# Mutating a minibinder against bacteriophage N4 adsorption protein B

The starting design is a 63-residue minibinder with a short N-terminal loop and two helices. It has no reliable predicted position on its target, bacteriophage N4 adsorption protein B from Planctomycetota. All structures and outcomes here are predictions from a structural model, and none has been checked by experiment.

Target sequence, possibly a single domain of the protein: MNHPFVKYLMERDLIPHTTSRHLNGKTCLVREPLGMIAVGHGMLDSSQIDMILDRQRESSERFGEIAISLGFLTPEQVRTLIKIQEFRAASVLAEALALAGVLRYEDAVRYLGAFLAGDEELISMVANP

Starting binder: MDFDSEEDRARFLAAVRRDFEEAFEFLLLRARRRGSPDDTREAKLLMMRFVDRFMEELERELR

Predicted structure:
Amino acid sequence: MNHPFVKYLMERDLIPHTTSRHLNGKTCLVREPLGMIAVGHGMLDSSQIDMILDRQRESSERFGEIAISLGFLTPEQVRTLIKIQEFRAASVLAEALALAGVLRYEDAVRYLGAFLAGDEELISMVANP
Amino acid sequence: MDFDSEEDRARFLAAVRRDFEEAFEFLLLRARRRGSPDDTREAKLLMMRFVDRFMEELERELR
Repeated sequence: MNHPFVKYLMERDLIPHTTSRHLNGKTCLVREPLGMIAVGHGMLDSSQIDMILDRQRESSERFGEIAISLGFLTPEQVRTLIKIQEFRAASVLAEALALAGVLRYEDAVRYLGAFLAGDEELISMVANP
Repeated sequence: MDFDSEEDRARFLAAVRRDFEEAFEFLLLRARRRGSPDDTREAKLLMMRFVDRFMEELERELR
């Protein structure tokens, strides 16, 4: 499954569609684990992380589902962490595309800014110079 | 887990904003080395606008 930023670029023909196949296996590598984000923002401590991970090893449940079931996080807090994870992953992907030479750094930054802001007019402008 | 105080909530929100700003600053620095200043400046404004909008929405949801 492609990250929304990669889908955004593909739908606008800003990157080759073959690029998405190379990135498909890497999108999980660019997403910081929710537990690390939660600890970094003081929403969980290390003992709570350990309990969630122990449960996760013995279950098919996702990290956020376990955190909710154990009462460590609310569903709203988990949604917030996922939004943070997704938007941070977009910046990592923009850099990765620039490092790989698929995009110029200037374009990666412009497209990332437009994707995050939702400004379709800007993206159309840079795609049709 | 709910925030224990308004100070804890404010600290969390500031940390989230800082994380986004730091990630964008790294990309902008590299783009400045290779592109025109005008292209980099416009991208920075868009990213700052995103950060402002995202933080406003987050503050609303966490009230």

Every mutation is in the binder. Each mutant is made from, and compared with, the best design so far, called the incumbent.

## 1. R30K

With R30K, in the first helix, predicted binding is essentially unchanged. Lysine keeps the positive charge but offers fewer hydrogen-bond donors than arginine. Neither version settles on the target, and the starting design remains the incumbent.

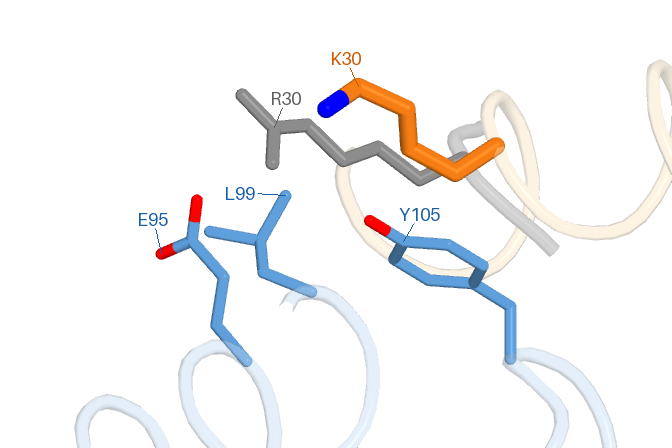
R30K, with the old side chain in gray, the new one in orange, and target residues E95, L99 and Y105 in blue. The close-ups each come from a single predicted structure, whose polar contacts are dashed; only those that persist from model to model count as bonds in the text.

## 2. L58V

L58V, in the second helix, makes little difference to predicted binding and is not kept. Valine is still hydrophobic, though shorter and less suited to a helix. The binder's placement stays uncertain, so no contacts can be compared.

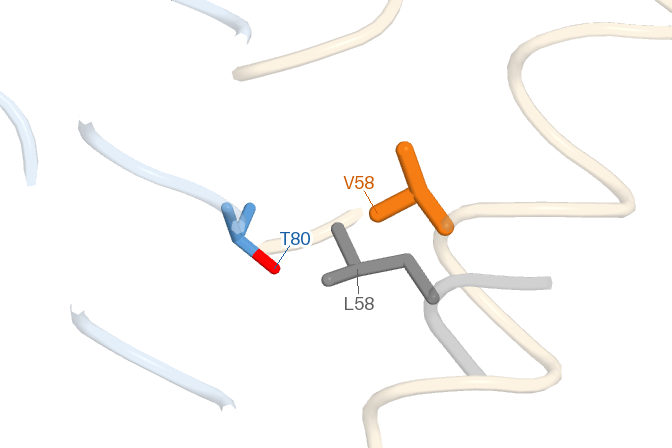
L58V, shown with target residue T80.

## 3. L28Y and F54D

Together, L28Y and F54D are predicted to impair binding, and both are dropped. The first helix gains a bulky aromatic ring, while the second trades one for a negative charge. Burying aspartate could be costly, but there is no dependable interface to confirm this or separate the two effects.

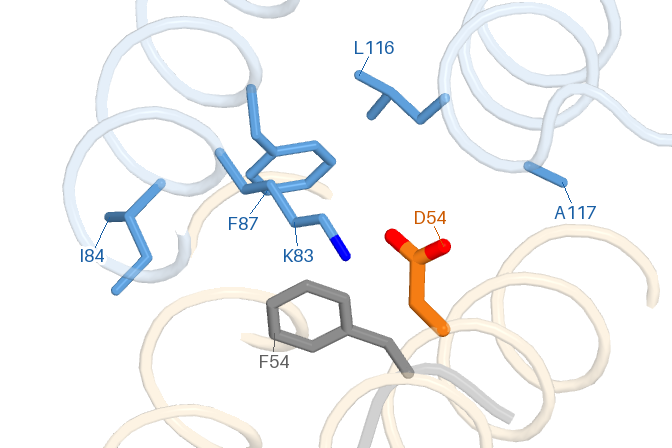
F54D, shown with target residues K83, I84, F87, L116 and A117.

## 4. F20L and F50I

The mutant carrying F20L and F50I is expected to bind about as well as the incumbent, which stays. Each helix exchanges a phenylalanine for a smaller aliphatic side chain. Since neither design docks convincingly, the tie says little about what these rings would do in a formed interface.

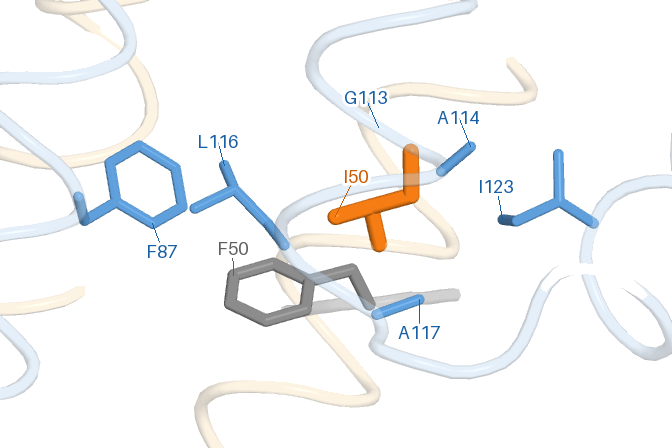
F50I, shown with target residues F87, G113, A114, L116, A117 and I123.

## 5. M47Y

M47Y gives a poorer predicted binder and is set aside. A flexible methionine in the second helix becomes a rigid ring with a polar tip. That may be harder to accommodate, although no trustworthy contacts support the idea.

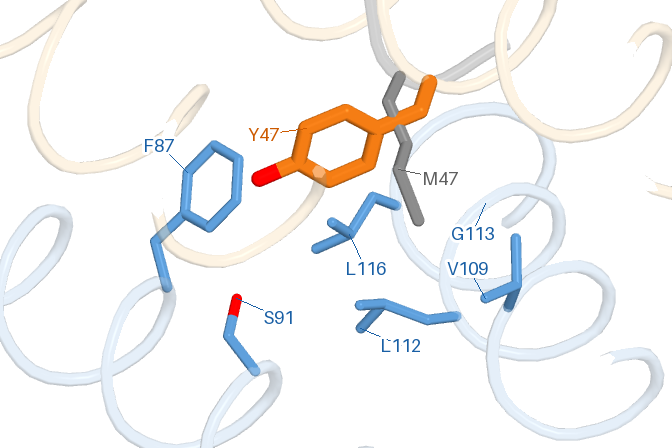
M47Y, shown with target residues F87, S91, V109, L112, G113 and L116.

## 6. E61V

With E61V, predicted binding is reduced, so glutamate stays. The mutation removes a negative charge near the end of the second helix and introduces a poorer helix former. Either could matter, but the binder's position is too uncertain to tell.

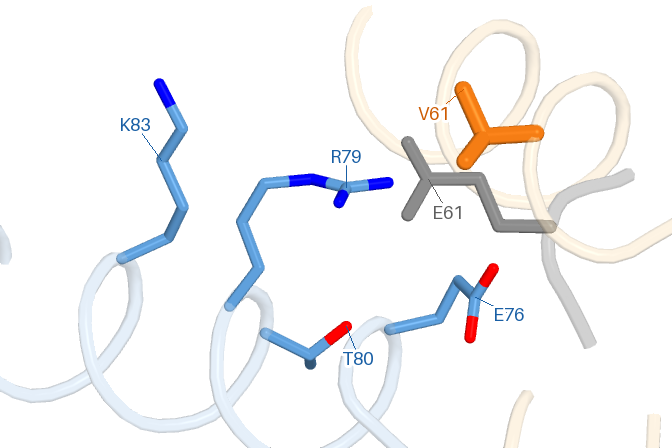
E61V, shown with target residues E76, R79, T80 and K83.

## 7. A31G and R49L

Combining A31G with R49L leaves predicted binding about the same, and neither is carried forward. Glycine tends to loosen the first helix, while leucine replaces a positive charge on the second. The binder still finds no definite place on the target.

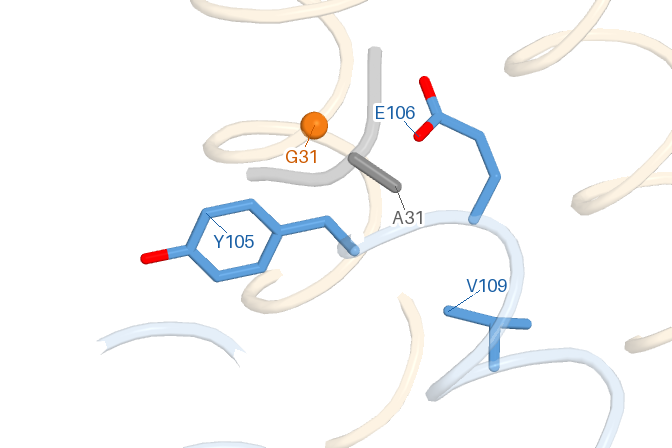
A31G, shown with target residues Y105, E106 and V109.

## 8. M1Q and D39Y

The M1Q and D39Y mutant is expected to be a weaker binder. The tip of the loop becomes more polar, and an acid early in the second helix becomes aromatic. No reliable contacts explain the decline, and the starting design is retained.

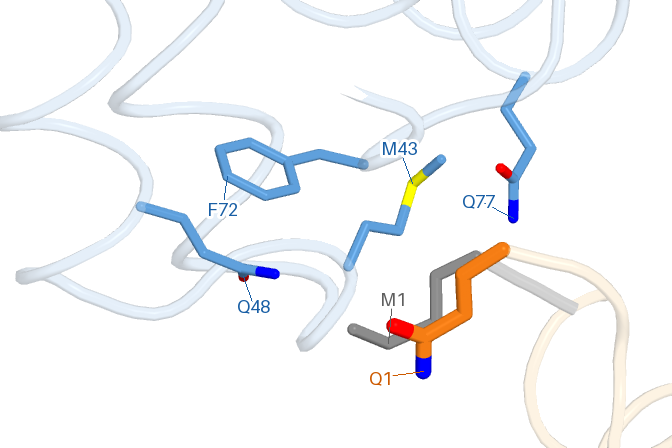
M1Q, shown with target residues M43, Q48, F72 and Q77.

## 9. D2P and A43L

D2P with A43L is predicted to improve binding, and this mutant becomes the incumbent. The binder now adopts a well-defined position. In its loop, P2 makes a backbone hydrogen bond to target Q77. In its second helix, L43 rests against target E106 and R110.

Although those two target residues are charged, their side chains have hydrocarbon stems, which leucine can plausibly reach better than alanine. Proline, meanwhile, removes a charge and restricts the loop's backbone. Either mutation, or both, could account for the gain.

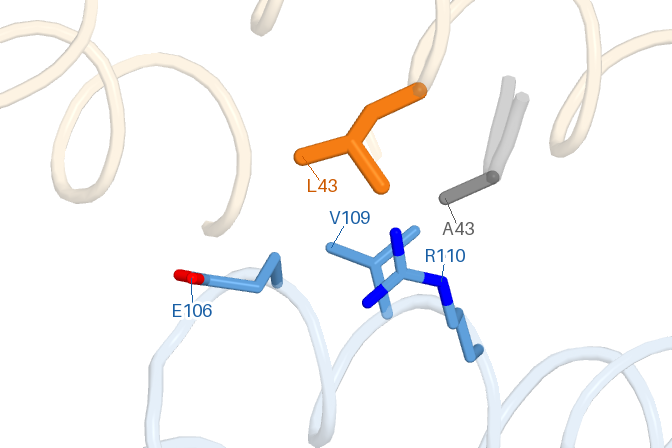
A43L, shown with target residues E106, V109 and R110.

## 10. F12H

F12H, in the first helix, yields a poorer predicted binder and is discarded. The incumbent's F12 nestles against target H41, M43 and T80. Histidine keeps the contacts with H41 and M43 but loses T80. The smaller, more polar ring probably fills this partly hydrophobic patch less well.

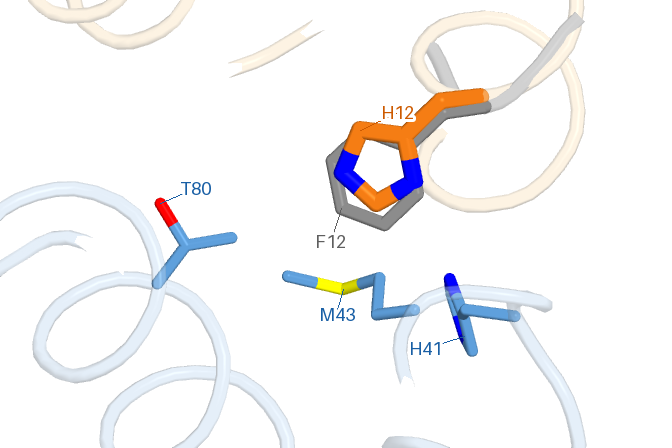
F12H, shown with target residues H41, M43 and T80.

## 11. L27H and L62V

With L27H and L62V, predicted binding is sharply reduced, and the incumbent stands. Before mutation, L27 in the first helix lies against target E95, Y105 and V109, while L62 in the second touches target E76. Afterward, the binder has no dependable placement.

A polar histidine may be a poor substitute for leucine beside the target's tyrosine and valine. Shortening binder residue 62 could also contribute, so the loss cannot be assigned to L27H alone.

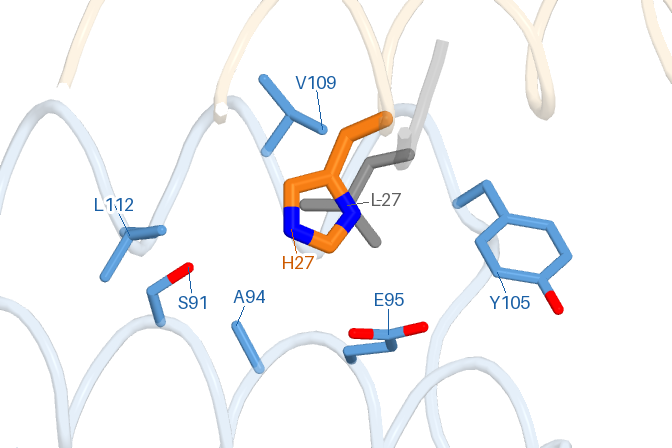
L27H, shown with target residues S91, A94, E95, Y105, V109 and L112.

## 12. F24N and F50I

F24N with F50I is predicted to impair binding, and neither is kept. In the first helix, F24 sits in a hydrophobic patch formed by target F87, V109, L112, G113 and L116, whereas asparagine only grazes F87. In the second, I50 retains phenylalanine's contacts with target G113 and L122 but loses A114 and V126.

The surrounding packing shifts too. Binder M47 now meets target V109, and binder F54 reaches target F87, which binder A23 no longer touches. These new contacts apparently fail to make up for the missing rings. F50I also appeared in mutant 4, but that tie involved no settled interface and does not clear it here.

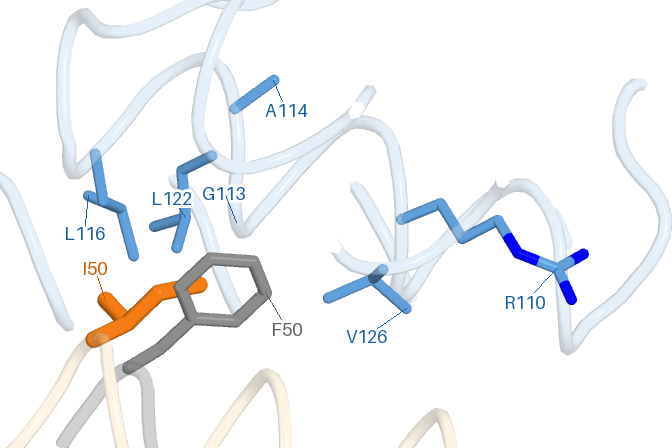
F50I, shown with target residues R110, G113, A114, L116, L122 and V126.

## 13. A31Y and L43I

The mutant with A31Y and L43I is expected to be a much weaker binder and is rejected. In the incumbent, A31 touches target Y105, and L43 leans on target E106 and R110. With both replaced, the binder's position becomes uncertain again.

Tyrosine may be too large for the space alanine occupies. Isoleucine matches leucine in size but branches closer to the backbone, which could spoil its fit. The pair cannot distinguish these explanations.

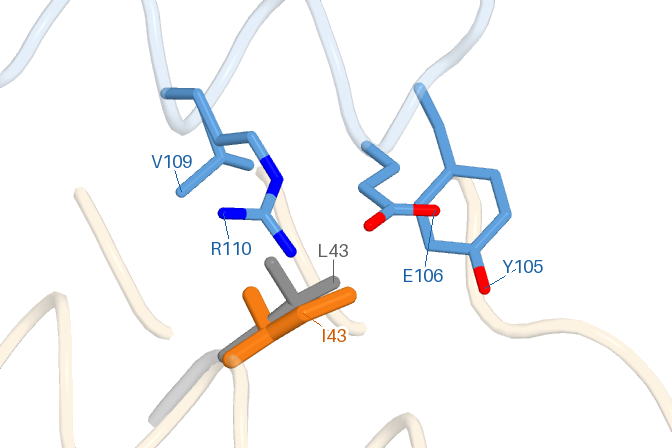
L43I, shown with target residues Y105, E106, V109 and R110.

## 14. A15S

A15S gives a better predicted binder and joins D2P and A43L in the incumbent. Alanine at this first-helix position only brushes target H41, whereas serine forms a hydrogen bond with it. As the sole mutation, A15S earns the credit, probably because its hydroxyl offers the histidine a polar partner with little added bulk.

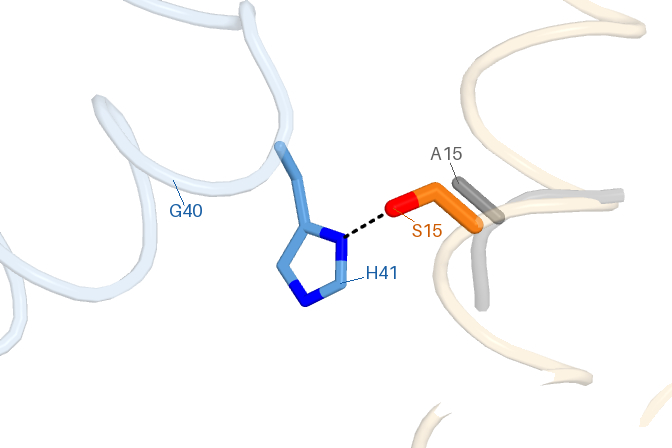
A15S, shown with target residues G40 and H41.

## 15. F3Q and D19A

F3Q and D19A together are predicted to impair binding severely, so both are dropped. In the incumbent's loop, F3 lies against target M43. In its first helix, D19 touches and hydrogen-bonds to target H41 and forms a salt bridge with target R88.

The mutant no longer docks reliably. Glutamine is a less hydrophobic partner for methionine, and alanine's side chain can make neither polar interaction. Either loss might unseat the binder.

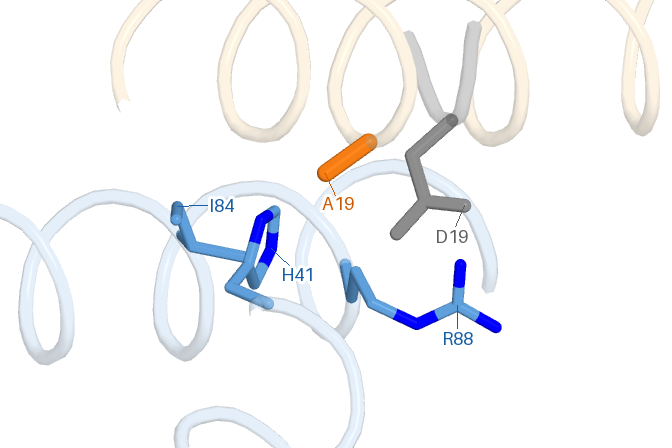
D19A, shown with target residues H41, I84 and R88.

## 16. P2A and F3L

With P2A and F3L, predicted binding is improved, making this mutant the incumbent. In the preceding incumbent, P2 touches target T74. A2 instead contacts target M43, forms a backbone-to-backbone hydrogen bond with target F72, and makes a backbone hydrogen bond to target Q77. L3 preserves the contact with target M43. Elsewhere, binder M1 gains target L73 and T74, while binder L62 leaves target E76.

Unlike proline, alanine has a backbone NH and more conformational freedom, which may help the loop lie along the target. Leucine keeps position 3 hydrophobic and may also help, so the credit belongs to the pair.

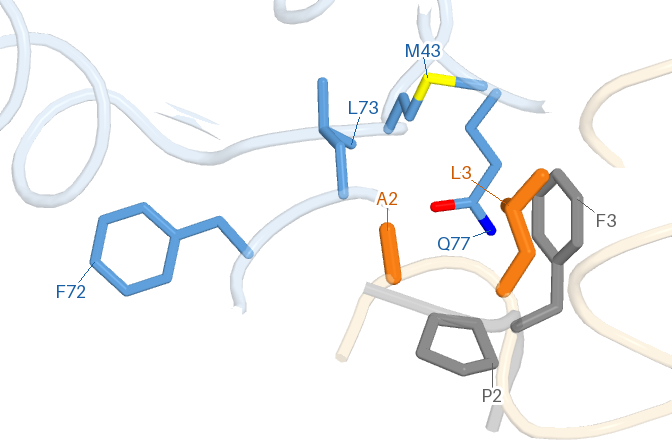
P2A and F3L, with the old binder laid onto the new pose, shown with target residues M43, F72, L73 and Q77.

## The final design and what the target wants

The best design is mutant 16, a far better predicted binder than the start, with a confidently modelled interface. Its net mutations are D2A, F3L, A15S and A43L.

Final binder: MALDSEEDRARFLASVRRDFEEAFEFLLLRARRRGSPDDTRELKLLMMRFVDRFMEELERELR

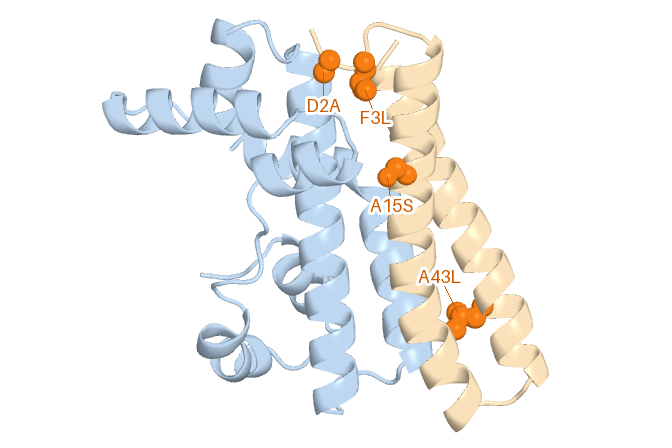
The whole final complex, with the target in pale blue, the binder in pale orange, and side chains that differ from the start as orange spheres.

The predictions favor a broad hydrophobic face spanning both binder helices. Aromatic F20, F24, F50 and F54 cover the target surface around I84, F87, G113 and L116. Leucines at binder positions 27 and 43, with a small alanine at 31, meet the target stretch from Y105 to R110. At binder position 12, phenylalanine is preferred to histidine beside target M43 and T80.

Polar contacts border this face. Binder S15 hydrogen-bonds to target H41, and binder D19 pairs with target R88. Binder E57 and E61 form salt bridges with target K83, and E61 also reaches target R79. In the binder's loop, the favored combination is alanine at position 2, with its backbone free to hydrogen-bond, and a hydrophobic side chain at 3.

The predictions argue against polar replacements at binder positions 3, 12, 24 and 27, removing the acid at 19, and combining bulk at 31 with isoleucine at 43. Apart from position 12, these cautions come from paired mutations, so each residue's share remains uncertain.